Target, small ribosomal subunit protein uS19 from unclassified Mycoplasmatales: MSRSLKKELFINPKLKKKIDEYNKKIAELLKQGDEQKEIDKIYSNPIKVWSRSSTIYPEMIGFTIEIHKGKGFTKRQITQNMVGHKLGVFSPTRKTGKKGKAGTH

Starting nanobody: QVQLQESGGGTVQPGGSLKLSCSAAPEYASSIKYMGWFRQAPGQEREFVAGISIYSGTTYYADSVKGRFTISRDNAMNAVYLQMNSVKAEDTAVYYCAALIPVPYGNPLKPYIYWGQGTQVTVSS

Modelled complex:
């Protein structure tokens, strides 16, 4: 507890801005009545993220994130059990079964 | 299914006040991103009244109720309230609580808007 609170949580500013923008759009759709189809489009529209060090926070729940992994992206829908973890945890960069020897690094 | 429990409806004189409440069962409370109130008068389409973002606390109001109605939440009780002041005849309607749950935990269902049964508000002399 004491050591785990030494560092502020990081969220990439561009990611936070996109999440805030999308949540505002959802709020406006809710004001216009039941727009379930349009809200579904927003949650399912992938947000590409290169910042693997960003922490997943509650306002991200429901959105689809494409998380960079060197060559390509891993697509994930954010769920409640992912909150508090870094995005990179859900987009592994290393394939199992292969390791570097001297000369491959 | 998500159940929303509404209360507080009834008859009120013009210019009077009434307070509506809505709560969600505790197993759903952490999954709700938005709660709000809609209303439907006879022969009319359902219309937005007020809403609140659960995580940010940001409130939203229809223009027809700004300055007269206040939405609030009770974090401890997972409930939202609609304080209706200076009510008018035009406020007569069935009031519905609504909740947005984008990803029901443990179920791969699509995000849904869930509705209460409605509570009647009648403004009459």
């Amino acid at each position: 507890m004491s050591r785990s609170l030494k560092k502020e949580l990081f969220i990439n500013p561009k990611l936070k801005k996109k999440i805030d923008e999308y949540n505002k759009k959802i709020a406006e759709l809710l004001k216009q009545g039941d727009e379930q189809k349009e809200i579904d489009k927003i949650y399912s529209n992938p947000i590409k993220v290169w910042s693997r060090s960003s922490t997943i926070y509650p306002e991200m729940i429901g959105f689809t994130i494409e998380i960079h992994k060197g060559k390509g992206f891993t697509k994930r829908q954010i769920t409640q059990n992912m909150v508090g973890h870094k995005l990179g945890v859900f987009s592994p960069t290393r394939k199992t079964g292969k390791k570097g020897k001297a000369g491959t690094h | 299914q998500v159940q929303l429990q509404e209360s507080g409806g009834g008859t009120v004189q013009p210019g009077g006040s009434l307070k509506l409440s809505c709560s969600a069962a505790p197993e759903y409370a952490s999954s709700i991103k938005y709660m709000g109130w809609f209303r439907q008068a006879p022969g009319q389409e359902r219309e937005f009244v007020a809403g609140i973002s659960i995580y940010s606390g940001t409130t939203y109001y229809a223009d027809s109720v700004k300055g007269r109605f206040t939405i609030s939440r009770d974090n401890a009780m997972n409930a939202v309230y609609l304080q209706m002041n200076s009510v008018k005849a035009e406020d007569t309607a069935v009031y519905y609580c609504a909740a947005l749950i984008p990803v029901p935990y443990g179920n791969p269902l699509k995000p849904y808007i869930y509705w209460g049964q409605g509570t009647q508000v009648t403004v009459s002399s």

The site was a largely helical surface of the target, taking in residues from Asn23 to Ser44, the segment from Pro58 to Gly62, and Gln77 to Gln80. The nanobody, numbered sequentially along its chain, met it with all three CDRs and with framework residues Phe38 and Phe48. Nothing was measured in a lab: both the structures and the effect of each replacement were computed.

The first design put Pro108Arg into CDR3, and the modelled interaction got stronger. The proline had no consistent contact with the target, whereas the arginine formed a salt bridge with the target's Asp40 and a hydrogen bond to its Ser44. A long side chain ending in a charged group with several hydrogen bond donors is well suited to such a pair. Next door, the binder's Leu109 gained a backbone hydrogen bond to the target's Gln77 and a contact with Thr79, although the binder's Lys33 lost a hydrogen bond to the target's Asn23. This became the working design.

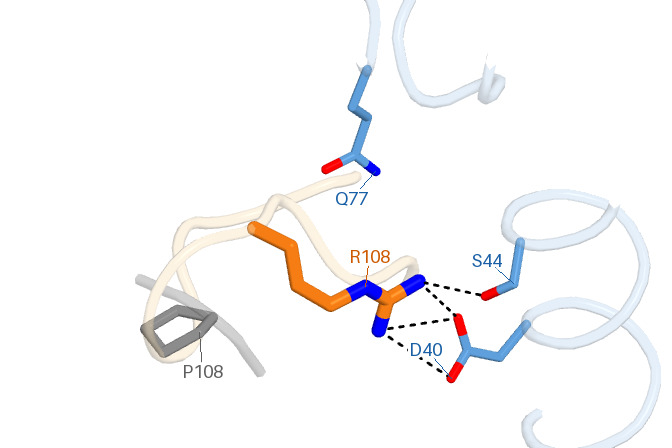
Pro108Arg with the old binder laid onto the new pose, showing the old side chain in gray, the new one in orange, and target residues Asp40, Ser44 and Gln77 in blue. These views use one predicted model apiece and draw its polar contacts as dashes; the description keeps to bonds found in a majority of the models.

With Leu109Glu, the modelled interface deteriorated sharply. The glutamate kept neither of the leucine's contacts with the target's Gln77 and Thr79, and the binder's Arg108 came away from Asp40 and Ser44. Exchanging a hydrophobic side chain for an acid may have unsettled this whole stretch of CDR3. Leu109 stayed.

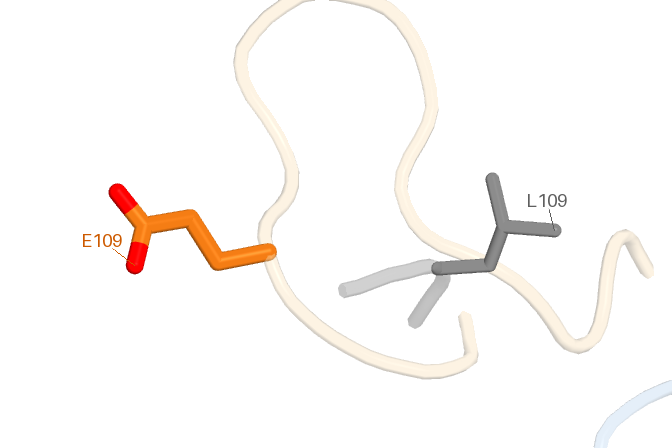
Leu109Glu with the old binder laid onto the new pose and no target residue near enough to draw.

Tyr34Val, in CDR1, was computed to be strongly unfavorable. The tyrosine had rested against Ala27 and Leu30 on a target helix, and with valine the complex could not be modelled reliably. A short, branched side chain probably could not cover the surface that the ring had, so the tyrosine was kept.

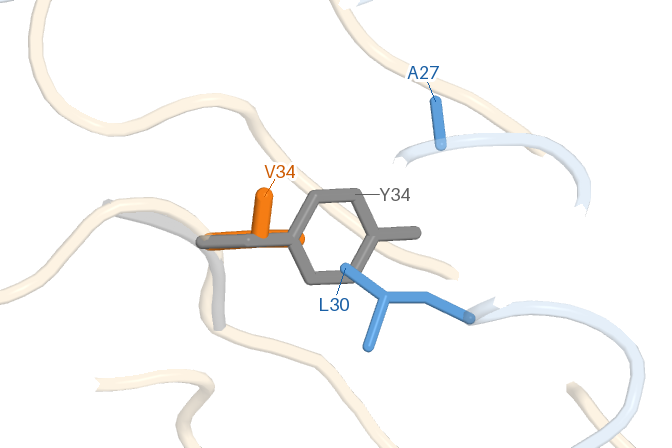
Tyr34Val laid onto the earlier design's pose, with target residues Ala27 and Leu30.

Leu100Lys, in CDR3, made the modelled interaction much weaker. The leucine had been in contact with the target's Leu30 and Ile39, and the lysine variant gave no trustworthy arrangement of the two proteins. The likely cost was placing a charge against two hydrophobic side chains.

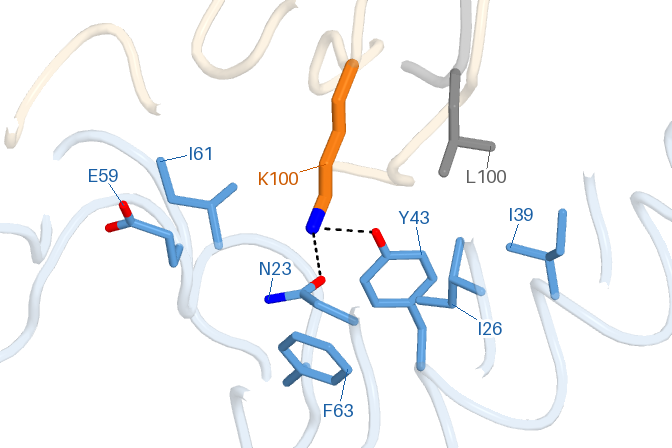
Leu100Lys among target residues including Ile26, Ile39, Tyr43 and Glu59.

Leu100Pro was also computed to be unfavorable, though less severely. Proline still touched the target's Leu30 and Ile39, but elsewhere the binder's Arg108 lost its hydrogen bond to Ser44 and its Tyr60 lost contact with the target's Lys31. Staying nonpolar seems to have preserved the local packing, while the rigid ring may have shifted the loop.

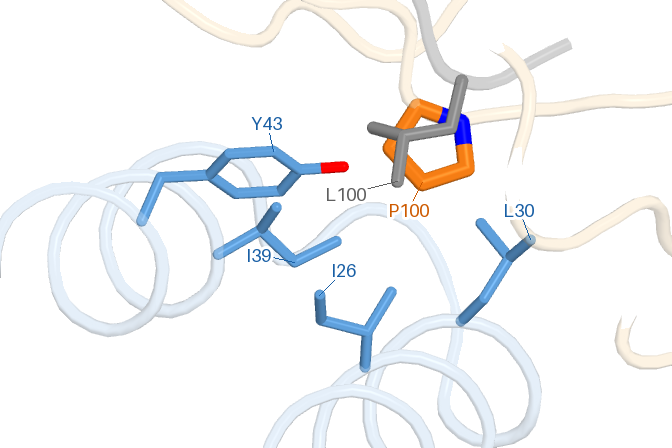
Leu100Pro with target residues Ile26, Leu30, Ile39 and Tyr43.

After Leu100Trp, the modelled interface deteriorated badly. No dependable pose emerged, so there were no new contacts to compare with the leucine's. Tryptophan is hydrophobic, but it may have been too bulky for the space beside the target's Leu30 and Ile39. The working design kept its leucine.

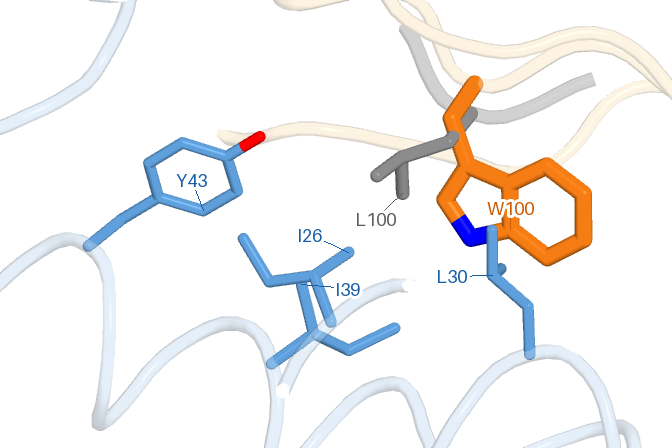
Leu100Trp beside target residues Ile26, Leu30, Ile39 and Tyr43.

The modelled interaction got weaker with Leu109Ile. Like leucine, isoleucine made the backbone hydrogen bond to the target's Gln77 and lay against Thr79, so its own contacts did not explain the result. The binder's Arg108 did lose its hydrogen bond to Ser44, and its Tyr112 left the target's Gln36, perhaps because branching closer to the backbone altered the loop. The replacement was dropped.

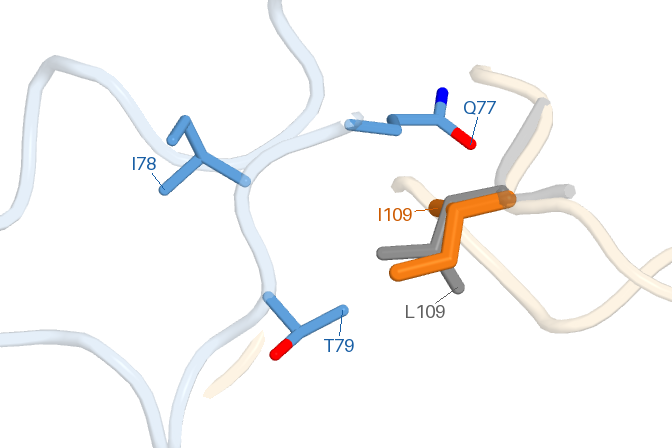
Leu109Ile with target residues Gln77, Ile78 and Thr79.

One design combined Lys33Ile and Tyr34Lys in CDR1, and the pair was computed to be unfavorable. Lys33 had lain against the target's Tyr43 and donated hydrogen bonds to the backbone of Glu59 and Ile61. Isoleucine has no side-chain donor and only grazed Tyr43, Ile61 and Gly62. At binder position 34, lysine touched the target's Ile26 in place of the tyrosine's partners, Ala27 and Leu30. Either change could have been responsible, and neither was carried forward.

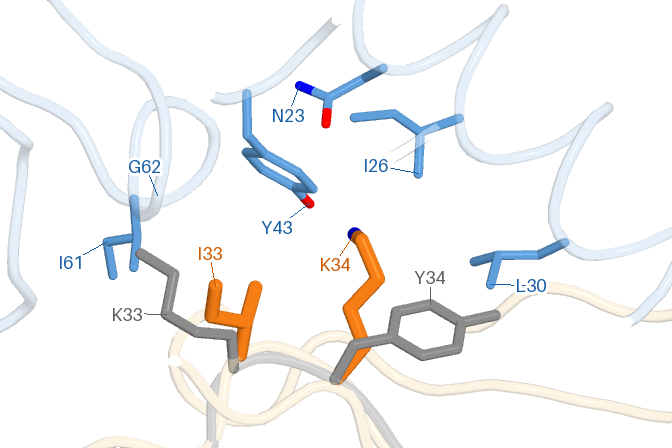
Lys33Ile and Tyr34Lys with the old binder laid onto the new pose, near target residues including Ile26, Leu30, Tyr43 and Ile61.

Arg108Ile weakened the modelled interaction. The salt bridge to the target's Asp40 and the hydrogen bond to Ser44 both went, as expected for a hydrocarbon side chain, leaving only a marginal contact with Gln77. The binder's Lys110 and Pro111 also lost touch with Asp40, which suggested that the arginine had helped hold its neighbors against that helix.

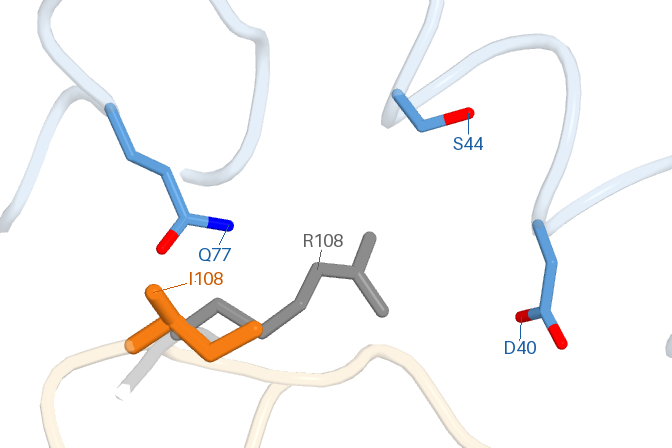
Arg108Ile with target residues Asp40, Ser44 and Gln77.

Leu100Ser was computed to be highly unfavorable, and the binder could not be placed with any certainty. A small, polar serine would presumably leave the target's Leu30 and Ile39 poorly covered. Taken with the lysine, proline and tryptophan variants, this pointed to a position that needed both the nonpolar character and the shape of leucine.

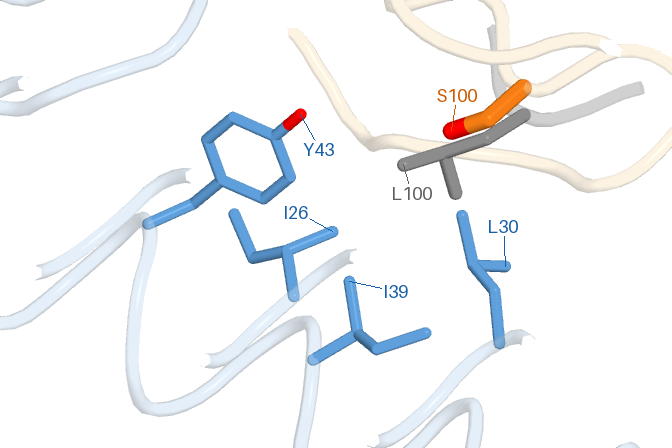
Leu100Ser near target residues Ile26, Leu30, Ile39 and Tyr43.

Under Arg108Asn, the modelled interface deteriorated greatly. Asparagine can form hydrogen bonds, but it is short and neutral, and it merely brushed the target's Gln77 instead of engaging Asp40 and Ser44. The binder's Lys110 formed a salt bridge with Asp40, yet that did not make up the difference. Arg108 was retained.

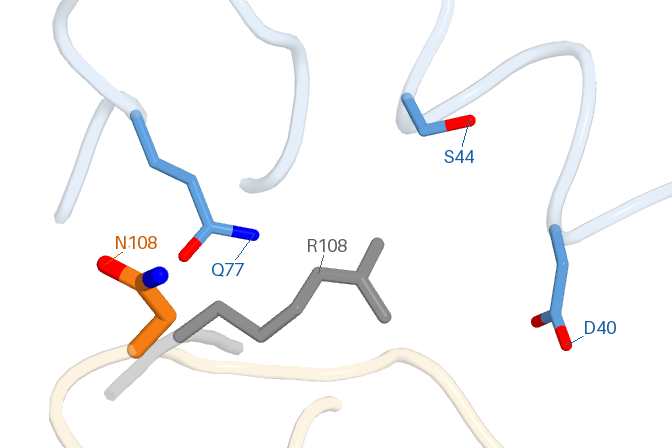
Arg108Asn alongside target residues Asp40, Ser44 and Gln77.

Ser53Gln and Tyr60Phe were made together in CDR2, and the modelled interface improved. The serine had no regular partner, while the longer glutamine reached the target's Asn23. Phenylalanine kept the tyrosine's contacts with the target's Ala27 and Lys31 and added Leu30, although the binder's Leu100 lost its own contact with that residue. Extra reach at one position and a less polar ring at the other were both plausible benefits, but neither was tested alone. Both entered the working design.

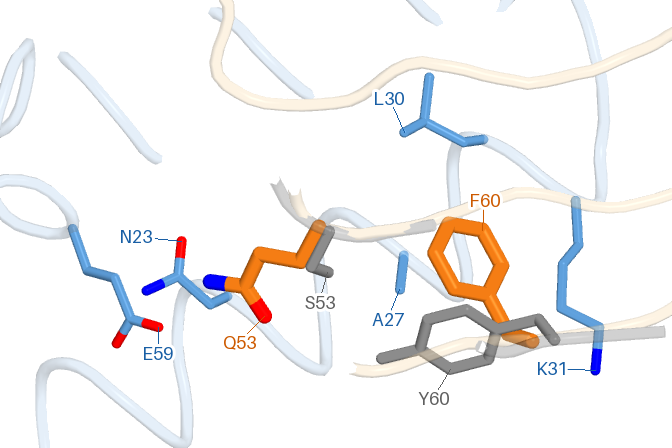
Ser53Gln and Tyr60Phe with target residues Asn23, Ala27, Leu30, Lys31 and Glu59.

Arg108Lys left the modelled interaction far weaker than in that new working design. Despite its positive charge, lysine made neither the salt bridge to the target's Asp40 nor the hydrogen bond to Ser44, and it scarcely met Gln77. The binder's Lys110 and Pro111 again left Asp40. Since isoleucine and asparagine had lost the same bonds, the position appeared to depend on arginine's reach and broad guanidinium group as well as its charge. The arginine stayed.

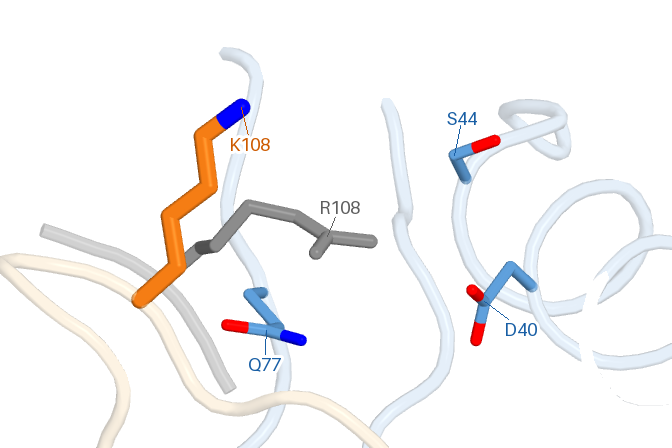
Arg108Lys with target residues Asp40, Ser44 and Gln77.

Tyr112Asn, further along CDR3, was computed to be unfavorable. The tyrosine had leaned on the target's Gln36, and asparagine kept that contact while adding a hydrogen bond to it. The contacts therefore offered no clear explanation, though an exposed hydrogen bond may be worth less than the surface of an aromatic ring. Tyr112 was kept.

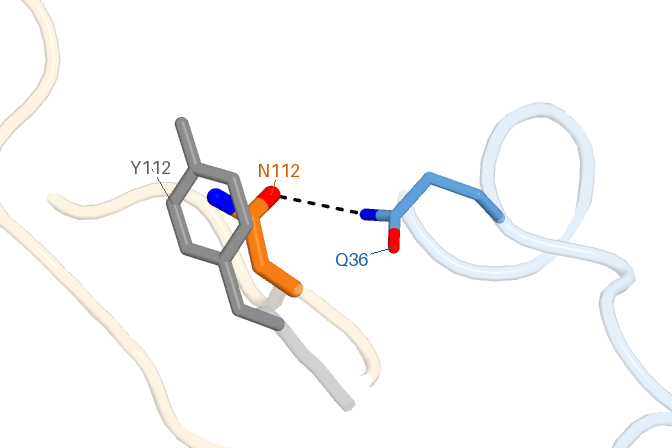
Tyr112Asn next to target residue Gln36.

Pairing Ser56Arg in CDR2 with Lys110Glu in CDR3 made the modelled interface deteriorate steeply. Ser56 had made a backbone hydrogen bond to the target's Glu59. The arginine formed salt bridges with Glu59 and Asp20, but also sat close to the target's positively charged Lys16. Glu110 lost the lysine's contact with the target's Asp40, and the binder's Arg108 lost both Asp40 and Ser44. Repulsion between Glu110 and Asp40 could have displaced the loop, but the two effects could not be separated. Both replacements were discarded.

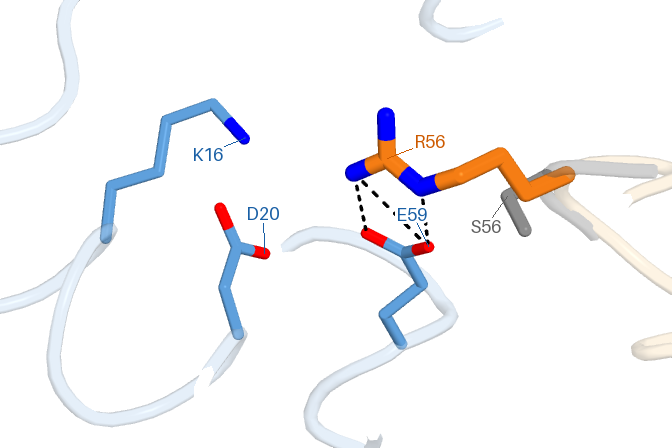
Ser56Arg with target residues Lys16, Asp20 and Glu59.

With Pro102Leu in CDR3, the modelled interaction got much stronger. The proline had made only glancing contact with the target's Tyr43 and Ile61, and leucine settled against both, probably because its longer nonpolar side chain filled space that proline could not. Elsewhere, the binder's Tyr55 gained a hydrogen bond to the target's Gln80 and its Leu100 regained Leu30, while Lys110 let go of Asp40. The replacement was kept.

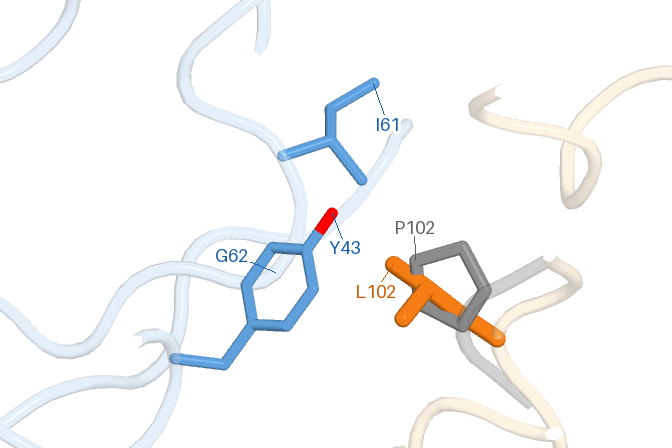
Pro102Leu with target residues Tyr43, Ile61 and Gly62.

That design was the best overall, carrying Ser53Gln, Tyr60Phe, Pro102Leu and Pro108Arg. Its interface was modelled with confidence and was predicted to be far better than that of the starting nanobody.

Final sequence: QVQLQESGGGTVQPGGSLKLSCSAAPEYASSIKYMGWFRQAPGQEREFVAGIQIYSGTTFYADSVKGRFTISRDNAMNAVYLQMNSVKAEDTAVYYCAALILVPYGNRLKPYIYWGQGTQVTVSS

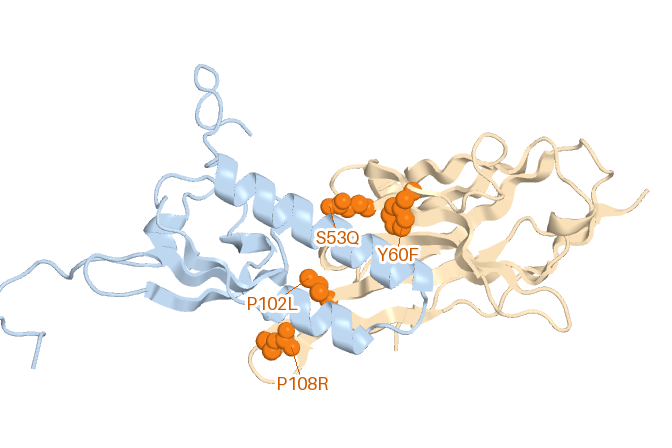
The whole final complex, with the target in pale blue, the binder in pale orange and the side chains that differ from the start as orange spheres.

Against this target, the predictions favored well-fitted hydrophobic packing with a few specific polar anchors. On the binder, that meant leucine at 100 against the target's Leu30 and Ile39, leucine at 102 against Tyr43 and Ile61, and tyrosine at 34 over Ala27 and Leu30. The clearest polar preference was arginine at 108, bonded to the target's Asp40 and Ser44, with Leu109 and Tyr112 preferred nearby at the target's Gln77 and Gln36. Gln53 and Phe60 were favored as a pair, and Lys33 kept its hydrogen bonds to the target's backbone, though it was never replaced alone.

The predictions argued against charged, small, rigid or oversized side chains at binder position 100, valine at 34, and any of the tested substitutes for Arg108, including lysine. They also disfavored glutamate at 109, and possibly at 110, where both designs lost the arginine's hold on the target's Asp40. A new hydrogen bond or salt bridge was not enough to improve a design, and the favored ones added contacts while keeping that arginine in place.